# Fitting an antibody to a mixed polar and hydrophobic site on a Vibrio DUF2195 protein

This site on a DUF2195 family protein from Vibrio asks for several kinds of chemistry at once. Its strands expose aromatic and aliphatic side chains along with a lysine, while its loops carry acids, glutamines and glycines. An antibody Fv has to cover the greasy parts while replacing the water it strips from the polar ones.

Target sequence: MKFKFLTLLMFVSLNLNAGDTTVETFVHAVYTYGRDTGQAENMLVVKVSNPVQGCEDGFYISPEDNRTNSGFSSLLLSAFHANSKVYFAAYTHDLKIGQHCKAHSIGLVR

Starting Fv: VH: EVQLVESGGGLIQPGGSLRLSCVVSGFTLSNYRMSWIRQAPGKGLEWVSVILSDGDIHYADSVKGRFTISRDSSQNTLYLQMNSLRAEDTAVYYCARLNTISNAWGQGTLVTVSS VL: DIQMTQSPSPLSASVGDRVTITCQASQDILIFLNWYQQKPGKAPKLLIHDAAILQAGVPSRFSGSGSGTDFTFTISSLQPEDIATYYCQQEYSTSLTFGGGTKVEIK

The two are predicted to dock like this:
């Protein structure tokens, strides 16, 4: 999937913020998918309790990101079990699957 | 309790116009993508239109240019303006919140397009 | 728009039979496929989301599987109350297209 940059003078370093959203919400469900699911293998799909504008279906963590950083699944599991707020930073213009936004950062907050 | 109530259906001649309304309660309309789905008598479900929470709008090819979806968040009401109606637009029209965590449909309103 | 093709349509079966309905998408939709049940005169009811996940309160005789372009919905032992039309629906894109439906009848 092509990442679309906004046309600004500092294009390489600055345009990621123009397409980003940050939100705190609660995890309703987290799914991951096994080997025989094709390109869904290792993707994390996150459903949230309160819909986020622009990301109404929730979030996903790409197979590559989940494969290379176990922190995503660990933090989401902890948030789900504890019913804790999760901070999501995600892209809202490109890289969506349906209305699942691609998350690039997550954190637990209280 | 989540409720969706459609109204505005009826009998209309080909070429005519109707405006459907869907009054919602139990949730804030603008927090969810909202859809119109129709079902011709004896036929399957056909997606018609969606308005996303951010206001982006999409239509099925069969209605593009003739139908307009809109919402009024202050009245928690979703609308479908249907112009240049044709016989094949005859259907029960459902208003739906197609969210997998909290899926909800209205009971539908019948639109009949006939001479 | 993503085209969704269901089969069979219609389907007749006896109480207690295993019923299988298939749905094929015109492109890879990963696992973003839902199954609905519609009884006559009623609005559709979501049974299964994201290929295989049962909604709360849905009996365990209902199941779903598949990914990519090919999906299967199964009723392990058909009951009289399962007489309905079943629809697949993709949510991979913003155009939330449905399959043509499979009417399940008792023979």
């Amino acid at each position: 999937m092509k990442f679309k940059f906004l046309t600004l003078l500092m294009f390489v370093s600055l345009n990621l913020n123009a397409g980003d959203t940050t939100v705190e919400t609660f995890v309703h469900a987290v799914y991951t998918y096994g080997r025989d699911t094709g390109q869904a293998e290792n993707m994390l799909v996150v459903k949230v309790s309160n819909p986020v504008q622009g990301c109404e279906d929730g979030f996903y963590i790409s197979p590559e990101d989940n494969r290379t950083n176990s922190g995503f699944s660990s933090l989401l599991l902890s948030a789900f079990h504890a019913n804790s707020k999760v901070y999501f930073a995600a892209y809202t213009h490109d890289l969506k699957i349906g209305q699942h936004c691609k998350a690039h950062s997550i954190g637990l907050v209280r | 309790e989540v409720q969706l109530v459609e109204s505005g259906g009826g009998l209309i001649q080909p070429g005519g116009s109707l405006r459907l309304s869907c009054v919602v309660s139990g949730f804030t309309l603008s927090n969810y993508r909202m859809s119109w789905i129709r079902q011709a008598p004896g036929k399957g479900l056909e997606w018609v239109s969606v308005i996303l929470s951010d206001g982006d709008i999409h239509y099925a090819d069969s209605v593009k240019g003739r139908f307009t979806i809109s919402r009024d968040s202050s009245q928690n009401t979703l609308y479908l303006q249907m112009n240049s109606l044709r016989a094949e637009d005859t259907a029960v029209y459902y208003c739906a919140r197609l969210n997998t965590i909290s899926n909800a449909w209205g009971q539908g309103t019948l639109v009949t397009v006939s001479s | 728009d993503i085209q969704m093709t269901q089969s069979p349509s219609p389907l007749s079966a006896s109480v207690g039979d295993r019923v299988t309905i298939t749905c094929q998408a015109s492109q890879d939709i990963l696992i973003f496929l839902n199954w609905y049940q519609q009884k006559p005169g009623k609005a559709p009811k979501l049974l299964i989301h994201d290929a295989a996940i049962l909604q709360a309160g849905v009996p365990s005789r209902f199941s779903g599987s598949g990914s990519g372009t090919d999906f299967t919905f199964t009723i392990s032992s058909l009951q009289p109350e399962d007489i309905a039309t079943y629809y697949c629906q993709q949510e991979y894109s913003t155009s939330l297209t449905f399959g043509g439906g499979t009417k399940v009848e008792i023979k």

Numbering runs sequentially along each chain, with no antibody scheme applied. All structures and changes in binding here come from computation, not experiment. Each mutant is made from the best design so far, the incumbent, and compared with it.

## Light F to L at position 32 and T to S at position 94

This mutant ranks worse than the starting design. Light F32, in CDR-L1, lies against target M43, V45, I97 and H100, whereas light T94 only grazes target Q99. The mutant has no reliable pose. Losing a broad ring from a largely hydrophobic patch is the likelier cause, though the swaps are not separated.

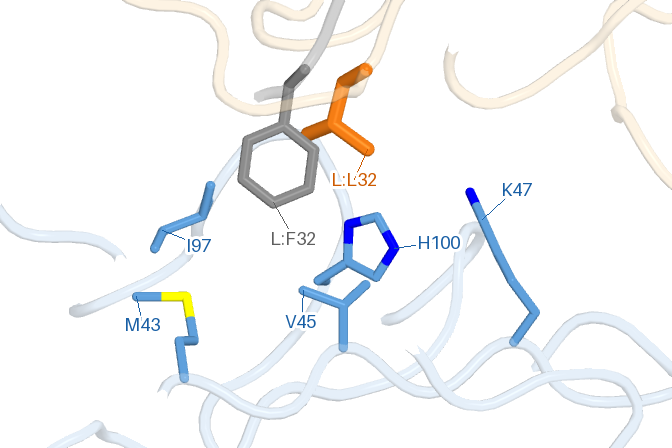
Light F to L at position 32 beside target M43, V45, K47, I97 and H100, with the old side chain gray, the new one orange and the target blue. Here and below, any dashes link polar atoms that lie close in one sampled model; some don't hold up in repeat predictions, and the text doesn't count them.

## Light I to G at position 31

The swap is predicted to be severely damaging. Light I31 rests on target Y33, and with glycine the model finds no convincing complex. Glycine removes the hydrocarbon covering that ring and makes the backbone more flexible, and either effect could unsettle CDR-L1.

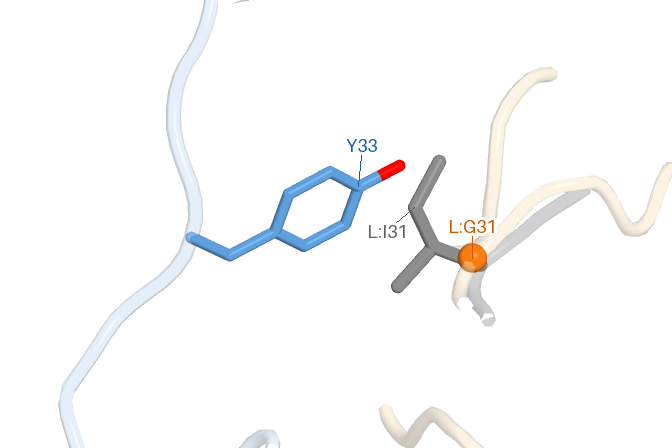
Light I to G at position 31, with target Y33.

## Heavy I to F at position 101 and light L to G at position 30

This pair comes out far behind in the prediction. Heavy I101, in CDR-H3, sits against target H28 and K47, and light L30 against target Q39 and M43. One swap adds bulk and the other deletes a side chain, but without a trustworthy pose I cannot apportion the loss.

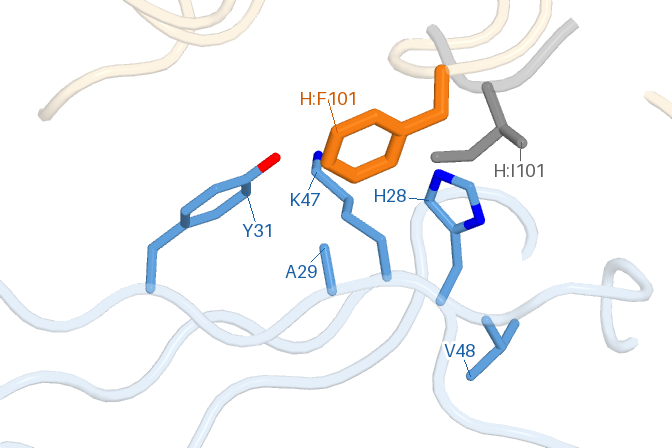
Heavy I to F at position 101, overlaid on the earlier pose, with target H28, Y31 and K47 among the residues drawn.

## Heavy L to K at position 52 and light E to D at position 91

The model makes this mutant much less likely to bind. In the incumbent, heavy L52 leans on target Q99, and light E91 lies near the similarly charged target D57. Lysine brings a charge to a packing position, while aspartate shortens the acid without neutralizing it. The mutant's placement is too uncertain to show which matters.

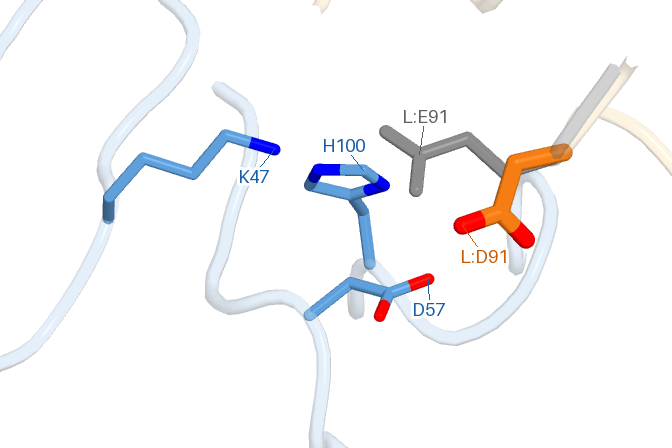
Light E to D at position 91, overlaid on the earlier pose, with target K47, D57 and H100.

## Heavy S to K at position 53

This mutant is predicted to bind far more weakly. Heavy S53, in CDR-H2, nestles against target Q53 and E56 and hydrogen bonds to both through its backbone. Its hydroxyl bonds to target E56 and the backbone of target G54. Lysine might look attractive beside an acid, yet no dependable pose emerges, probably because so long a side chain cannot reproduce this close network.

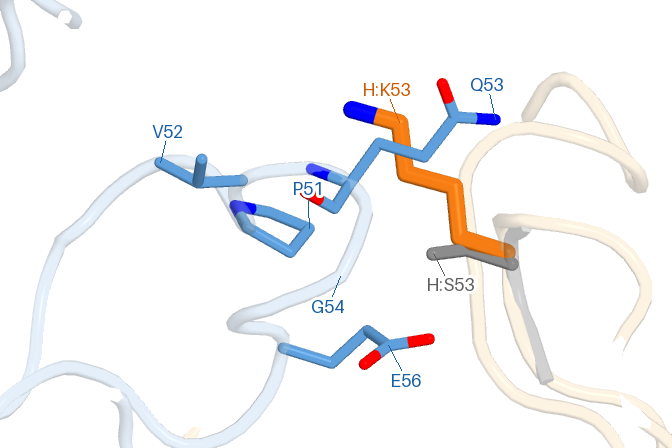
Heavy S to K at position 53, overlaid on the earlier pose, with target P51, V52, Q53, G54 and E56.

## Heavy D to S at position 54 and I to Y at position 101

These swaps are predicted to be tolerated, with about the same rank, so the incumbent stays. Heavy S54 skims target Q53 and E56 just as the aspartate does. Heavy Y101 keeps the isoleucine's packing on target H28 and K47. There appears to be room for a ring here, which cautions against blaming the earlier phenylalanine on size alone.

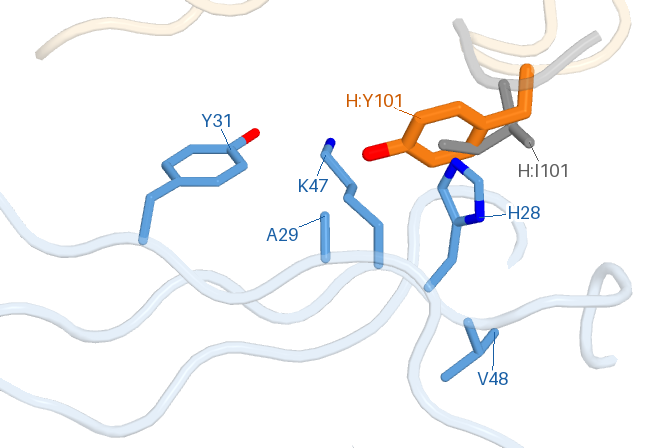
Heavy I to Y at position 101, with target H28, A29, Y31, K47 and V48.

## Heavy Y to I at position 32 and N to Y at position 99

This mutant probably ranks worse and is not kept. Heavy I32 retains the tyrosine's contact with target P51. Heavy N99 hardly reaches target E56, but tyrosine there packs against target P51 and E56 and hydrogen bonds to the latter.

Meanwhile, heavy L52 loses target Q99, heavy I101 loses target K47, and heavy S53 loses its backbone bond to target Q53. The local gain may come at the price of shifting the neighboring loops.

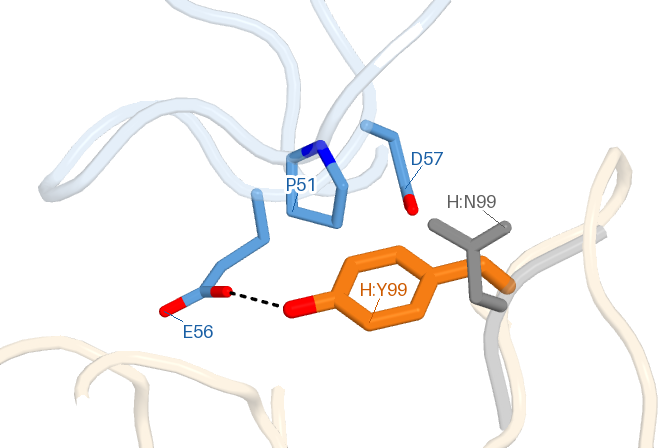
Heavy N to Y at position 99, with target P51, E56 and D57.

## Heavy S to R at position 30 and light F to L at position 32

The prediction puts this mutant far behind. Heavy S30 only brushes target Q53, while leucine again replaces the light-chain ring on target M43, V45, I97 and H100. The model cannot settle on a pose. A second loss involving light L32 strengthens the case for phenylalanine, although the arginine may add its own penalty.

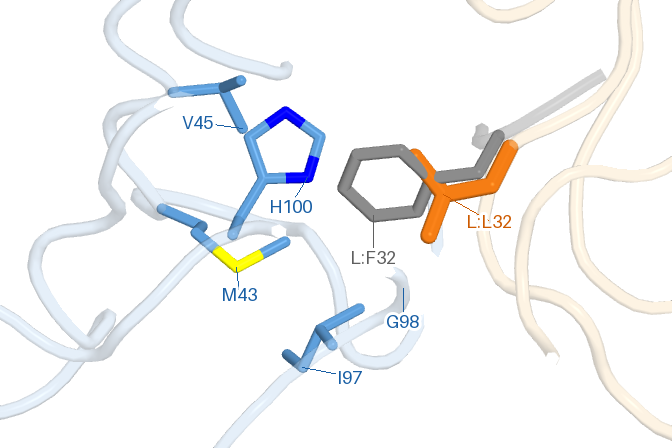
Light F to L at position 32, with target M43, V45, I97, G98 and H100.

## Light I to H at position 53

This swap is predicted to be advantageous and becomes the incumbent. Light I53, in CDR-L2, lies against target Y31. Histidine preserves that contact and adds a hydrogen bond to target Y33. An imidazole offers both a flat face and polar nitrogens, which plausibly suits these tyrosines better than pure hydrocarbon does.

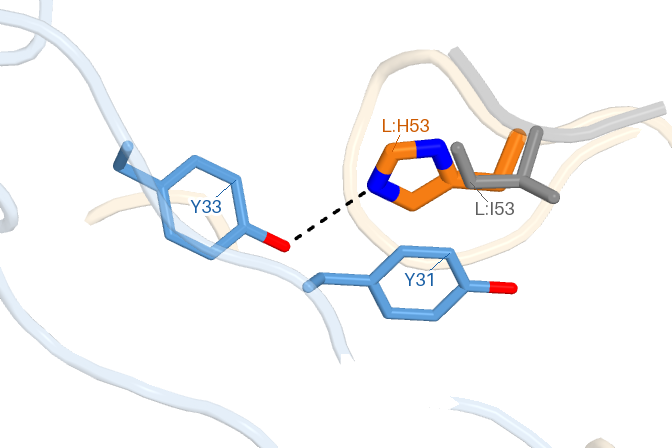
Light I to H at position 53, with target Y31 and Y33.

## Heavy N to P at position 99 and light I to M at position 31

Against the new incumbent, this mutant ranks far worse. Heavy N99 now hydrogen bonds to the backbone of target E56, whereas proline, which has no donor, merely skirts target E56 and D57. Light I31 now covers target Y33, A40 and M43. Methionine there loses target M43, and so does the neighboring light F32. Both the missing bond and the thinner packing could contribute.

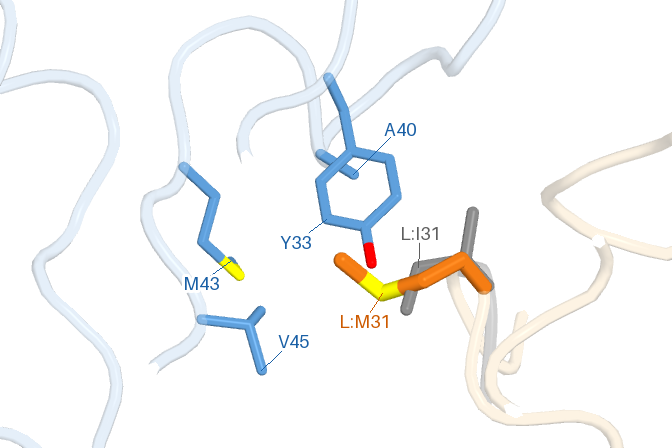
Light I to M at position 31, with target Y33, A40, M43 and V45.

## Heavy S to I at position 53 and light F to M at position 32

By the model, this mutant is far less likely to bind. Isoleucine removes the hydroxyl that bonds to target G54 and E56, and methionine replaces the rigid ring on the patch around target M43 with a flexible chain. No credible pose results. This agrees with earlier losses at both positions without isolating either swap.

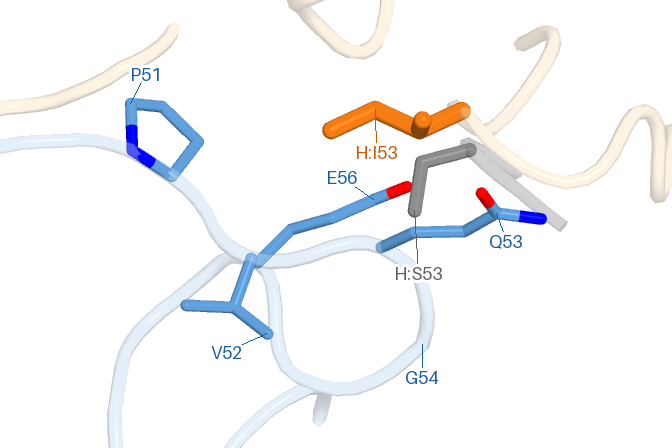
Heavy S to I at position 53, with target P51, V52, Q53, G54 and E56.

## Heavy R to A at position 33 and I to L at position 101

This pair is predicted to bind more weakly. Heavy A33 still touches target E56 but gives up the arginine's salt bridge to target D57. Heavy L101 maintains contact with target H28 and K47, and heavy T100 gains a backbone hydrogen bond to target D57. I suspect that this neutral bond is a poor substitute for the charge pair.

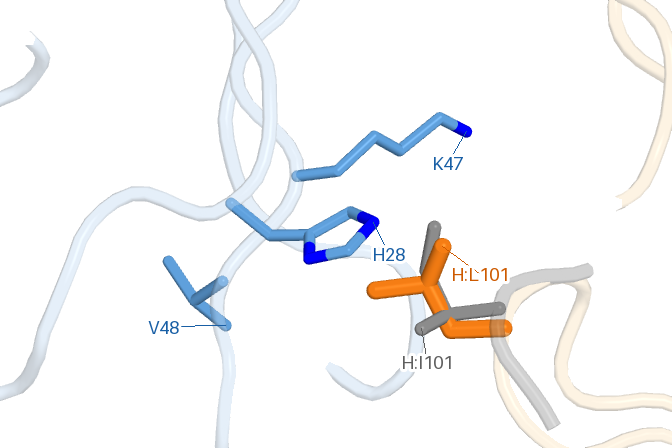
Heavy I to L at position 101, with target H28, K47 and V48.

## Heavy R to K at position 33 and light E to R at position 91

Together, these swaps are predicted to be very damaging. Heavy R33 pairs with target D57, and light E91 sits near that same acid. On paper, lysine conserves the attraction and the new arginine removes a repulsion, but the model offers no reliable complex. Lysine's shorter reach or crowding between positive charges might be responsible, though no contacts confirm this.

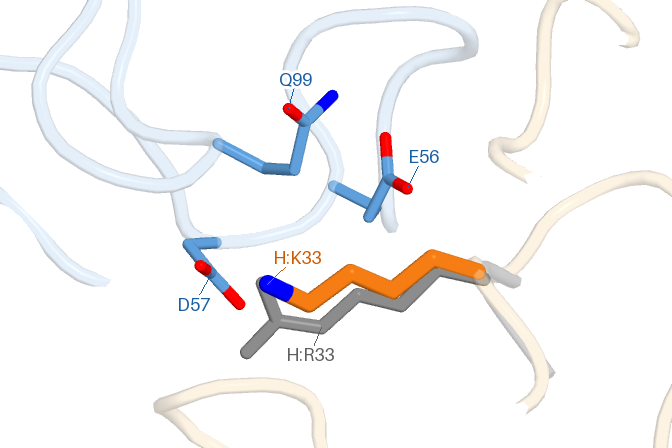
Heavy R to K at position 33, overlaid on the earlier pose, with target E56, D57 and Q99.

## Light I to T at position 31 and Y to W at position 92

This mutant ranks much worse. Threonine offers less hydrocarbon than light I31 does to target Y33, A40 and M43. Light Y92, in CDR-L3, rests on target I97 and makes a backbone-to-backbone hydrogen bond with target G98, an arrangement that tryptophan could disturb. With the pose uncertain, either swap may be responsible.

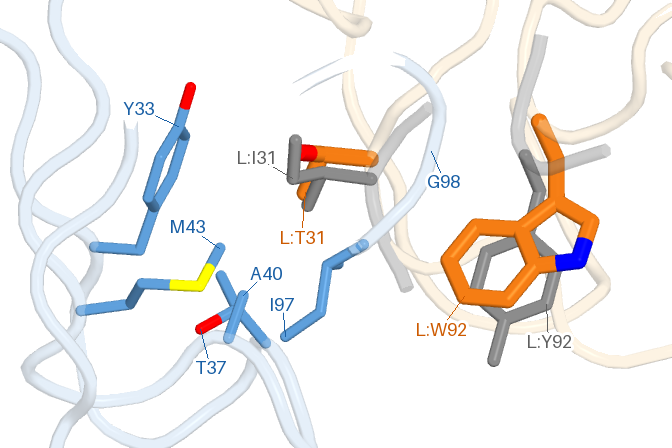
Light Y to W at position 92 and I to T at position 31, with target Y33, T37, A40, M43, I97 and G98.

## Heavy D to L at position 54 and light L to I at position 30

This mutant is predicted to bind more tightly and takes over as the incumbent. Heavy D54 has only glancing contact with target Q53, G54 and K96, while leucine settles onto target Q53 and G54. Light I30 keeps the leucine's contact with target Q39 and adds target A40.

Hydrogen bonds also appear from the heavy S30 backbone to target Q53 and from light D28 to target Q39. Closer packing may seat both loops better, so the swaps share the credit.

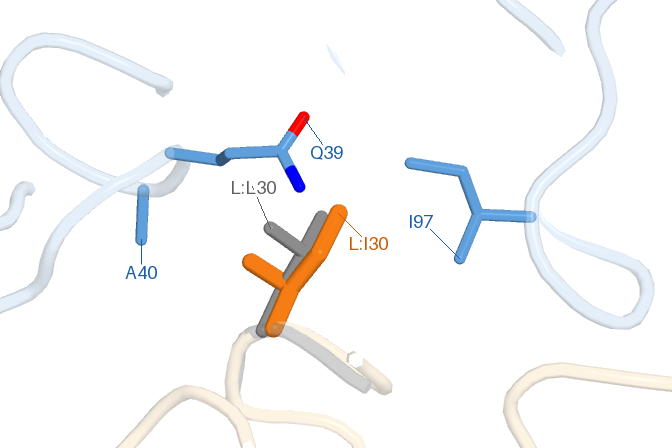
Light L to I at position 30, with target Q39, A40 and I97.

## Heavy I to T at position 101 and light E to D at position 91

The pair comes out behind in the prediction. Heavy T101 keeps the isoleucine's contact with target K47 but no longer covers target H28, and light D91 remains an acid near target D57. Target Q99 gains packing from heavy R33 and a backbone hydrogen bond from light S93, apparently too little to compensate. Threonine may be too small here, though the aspartate could also matter.

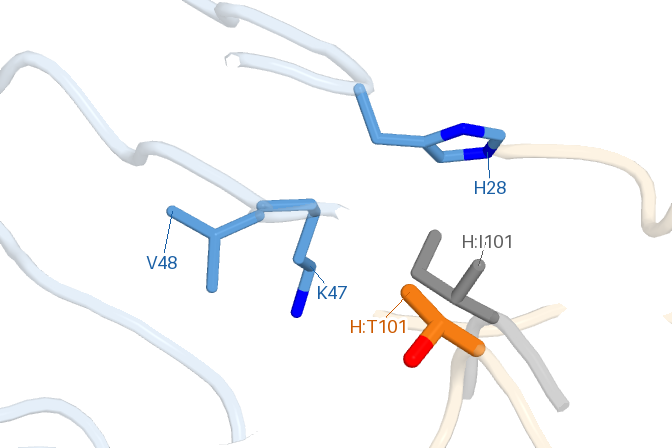
Heavy I to T at position 101, with target H28, K47 and V48.

## Heavy N to T at position 31 and L to D at position 54

This mutant ranks worse. Heavy position 31 stays peripheral, near target P51 and E56, with either residue. Restoring heavy D54 trades packing on target Q53 and G54 for faint contact with target Q53 and E56. Heavy S30 loses its bond to target Q53, and heavy R33 its packing on target E56. That supports a role for the leucine, although the threonine prevents a clean test.

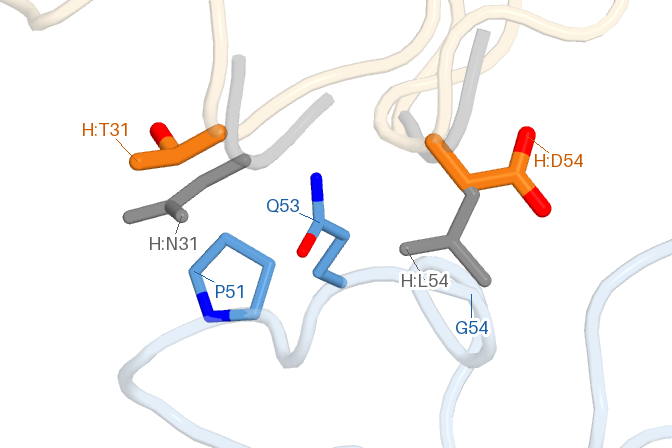
Heavy L to D at position 54 and N to T at position 31, with target P51, Q53 and G54.

## Light A to P at position 52 and T to N at position 94

This mutant comes out ahead in the prediction and replaces the incumbent. Light T94 scarcely meets target Q99, whereas asparagine hydrogen bonds to it, amide to amide. Light A52 has no consistent contact, and proline only just reaches target Y33. However, light D50 gains a backbone bond to target Y33, and light F32 picks up packing on target V45. Proline may help by stiffening CDR-L2, but its share cannot be separated from the asparagine's.

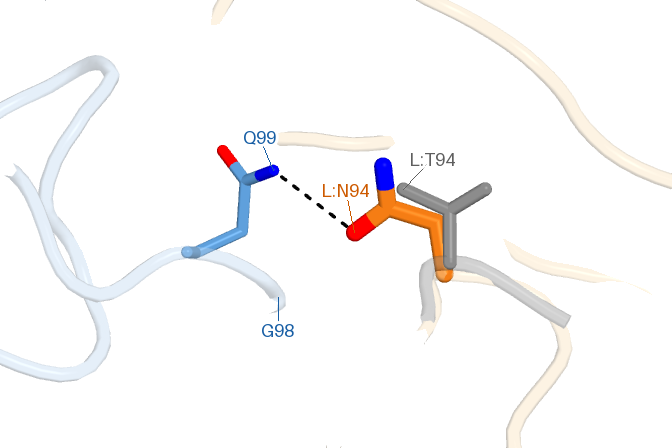
Light T to N at position 94, with target G98 and Q99.

## What this target wants from a binder

That last mutant is the overall best and ranks far better than the start, with a confidently predicted interface. It carries heavy L54 and light I30, P52, H53 and N94.

Final Fv: VH: EVQLVESGGGLIQPGGSLRLSCVVSGFTLSNYRMSWIRQAPGKGLEWVSVILSLGDIHYADSVKGRFTISRDSSQNTLYLQMNSLRAEDTAVYYCARLNTISNAWGQGTLVTVSS VL: DIQMTQSPSPLSASVGDRVTITCQASQDIIIFLNWYQQKPGKAPKLLIHDAPHLQAGVPSRFSGSGSGTDFTFTISSLQPEDIATYYCQQEYSNSLTFGGGTKVEIK

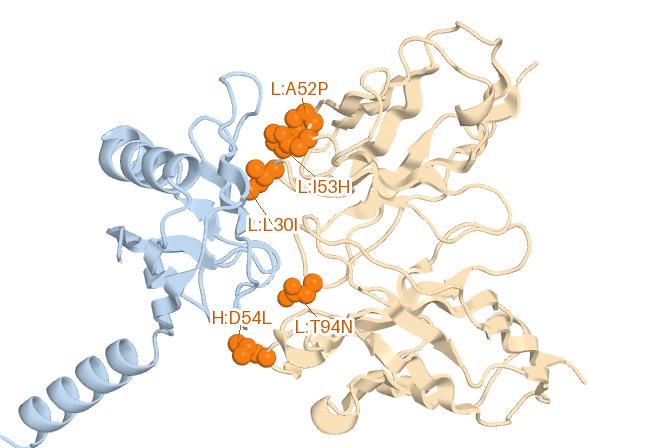
The final complex, with the target pale blue, the binder pale orange and side chains that differ from the start as orange spheres.

On the light chain, the predictions favor branched hydrocarbon at I30 and I31 and an aromatic F32, together covering the target from Y33 and A40 across to M43, V45 and I97. Polar partners surround this patch: light H49 and H53 meet the target tyrosines, light D50 pairs with target K47, and light N94 bonds to target Q99. Light Y92 holds the loop at target I97 and G98.

On the heavy chain, they favor a small hydroxyl at position 53, with leucines on either side, against the target loops bearing Q53, E56 and Q99. Heavy R33 supplies the charge for target D57, and heavy N99 bonds to the backbone of target E56. Heavy position 101 seems to need enough bulk to cover target H28 and K47, with isoleucine retained and tyrosine apparently tolerated.

The clearest things to avoid, by the model, are glycine at light 31 and lysine at heavy 53. Paired swaps also argue against giving up light F32 or heavy R33. Light E91 still sits near target D57, but no mutant that changes it ranks better, so an apparent charge clash is not necessarily an easy gain. The predicted improvements come from keeping the central contacts and adding packing or hydrogen bonds around them.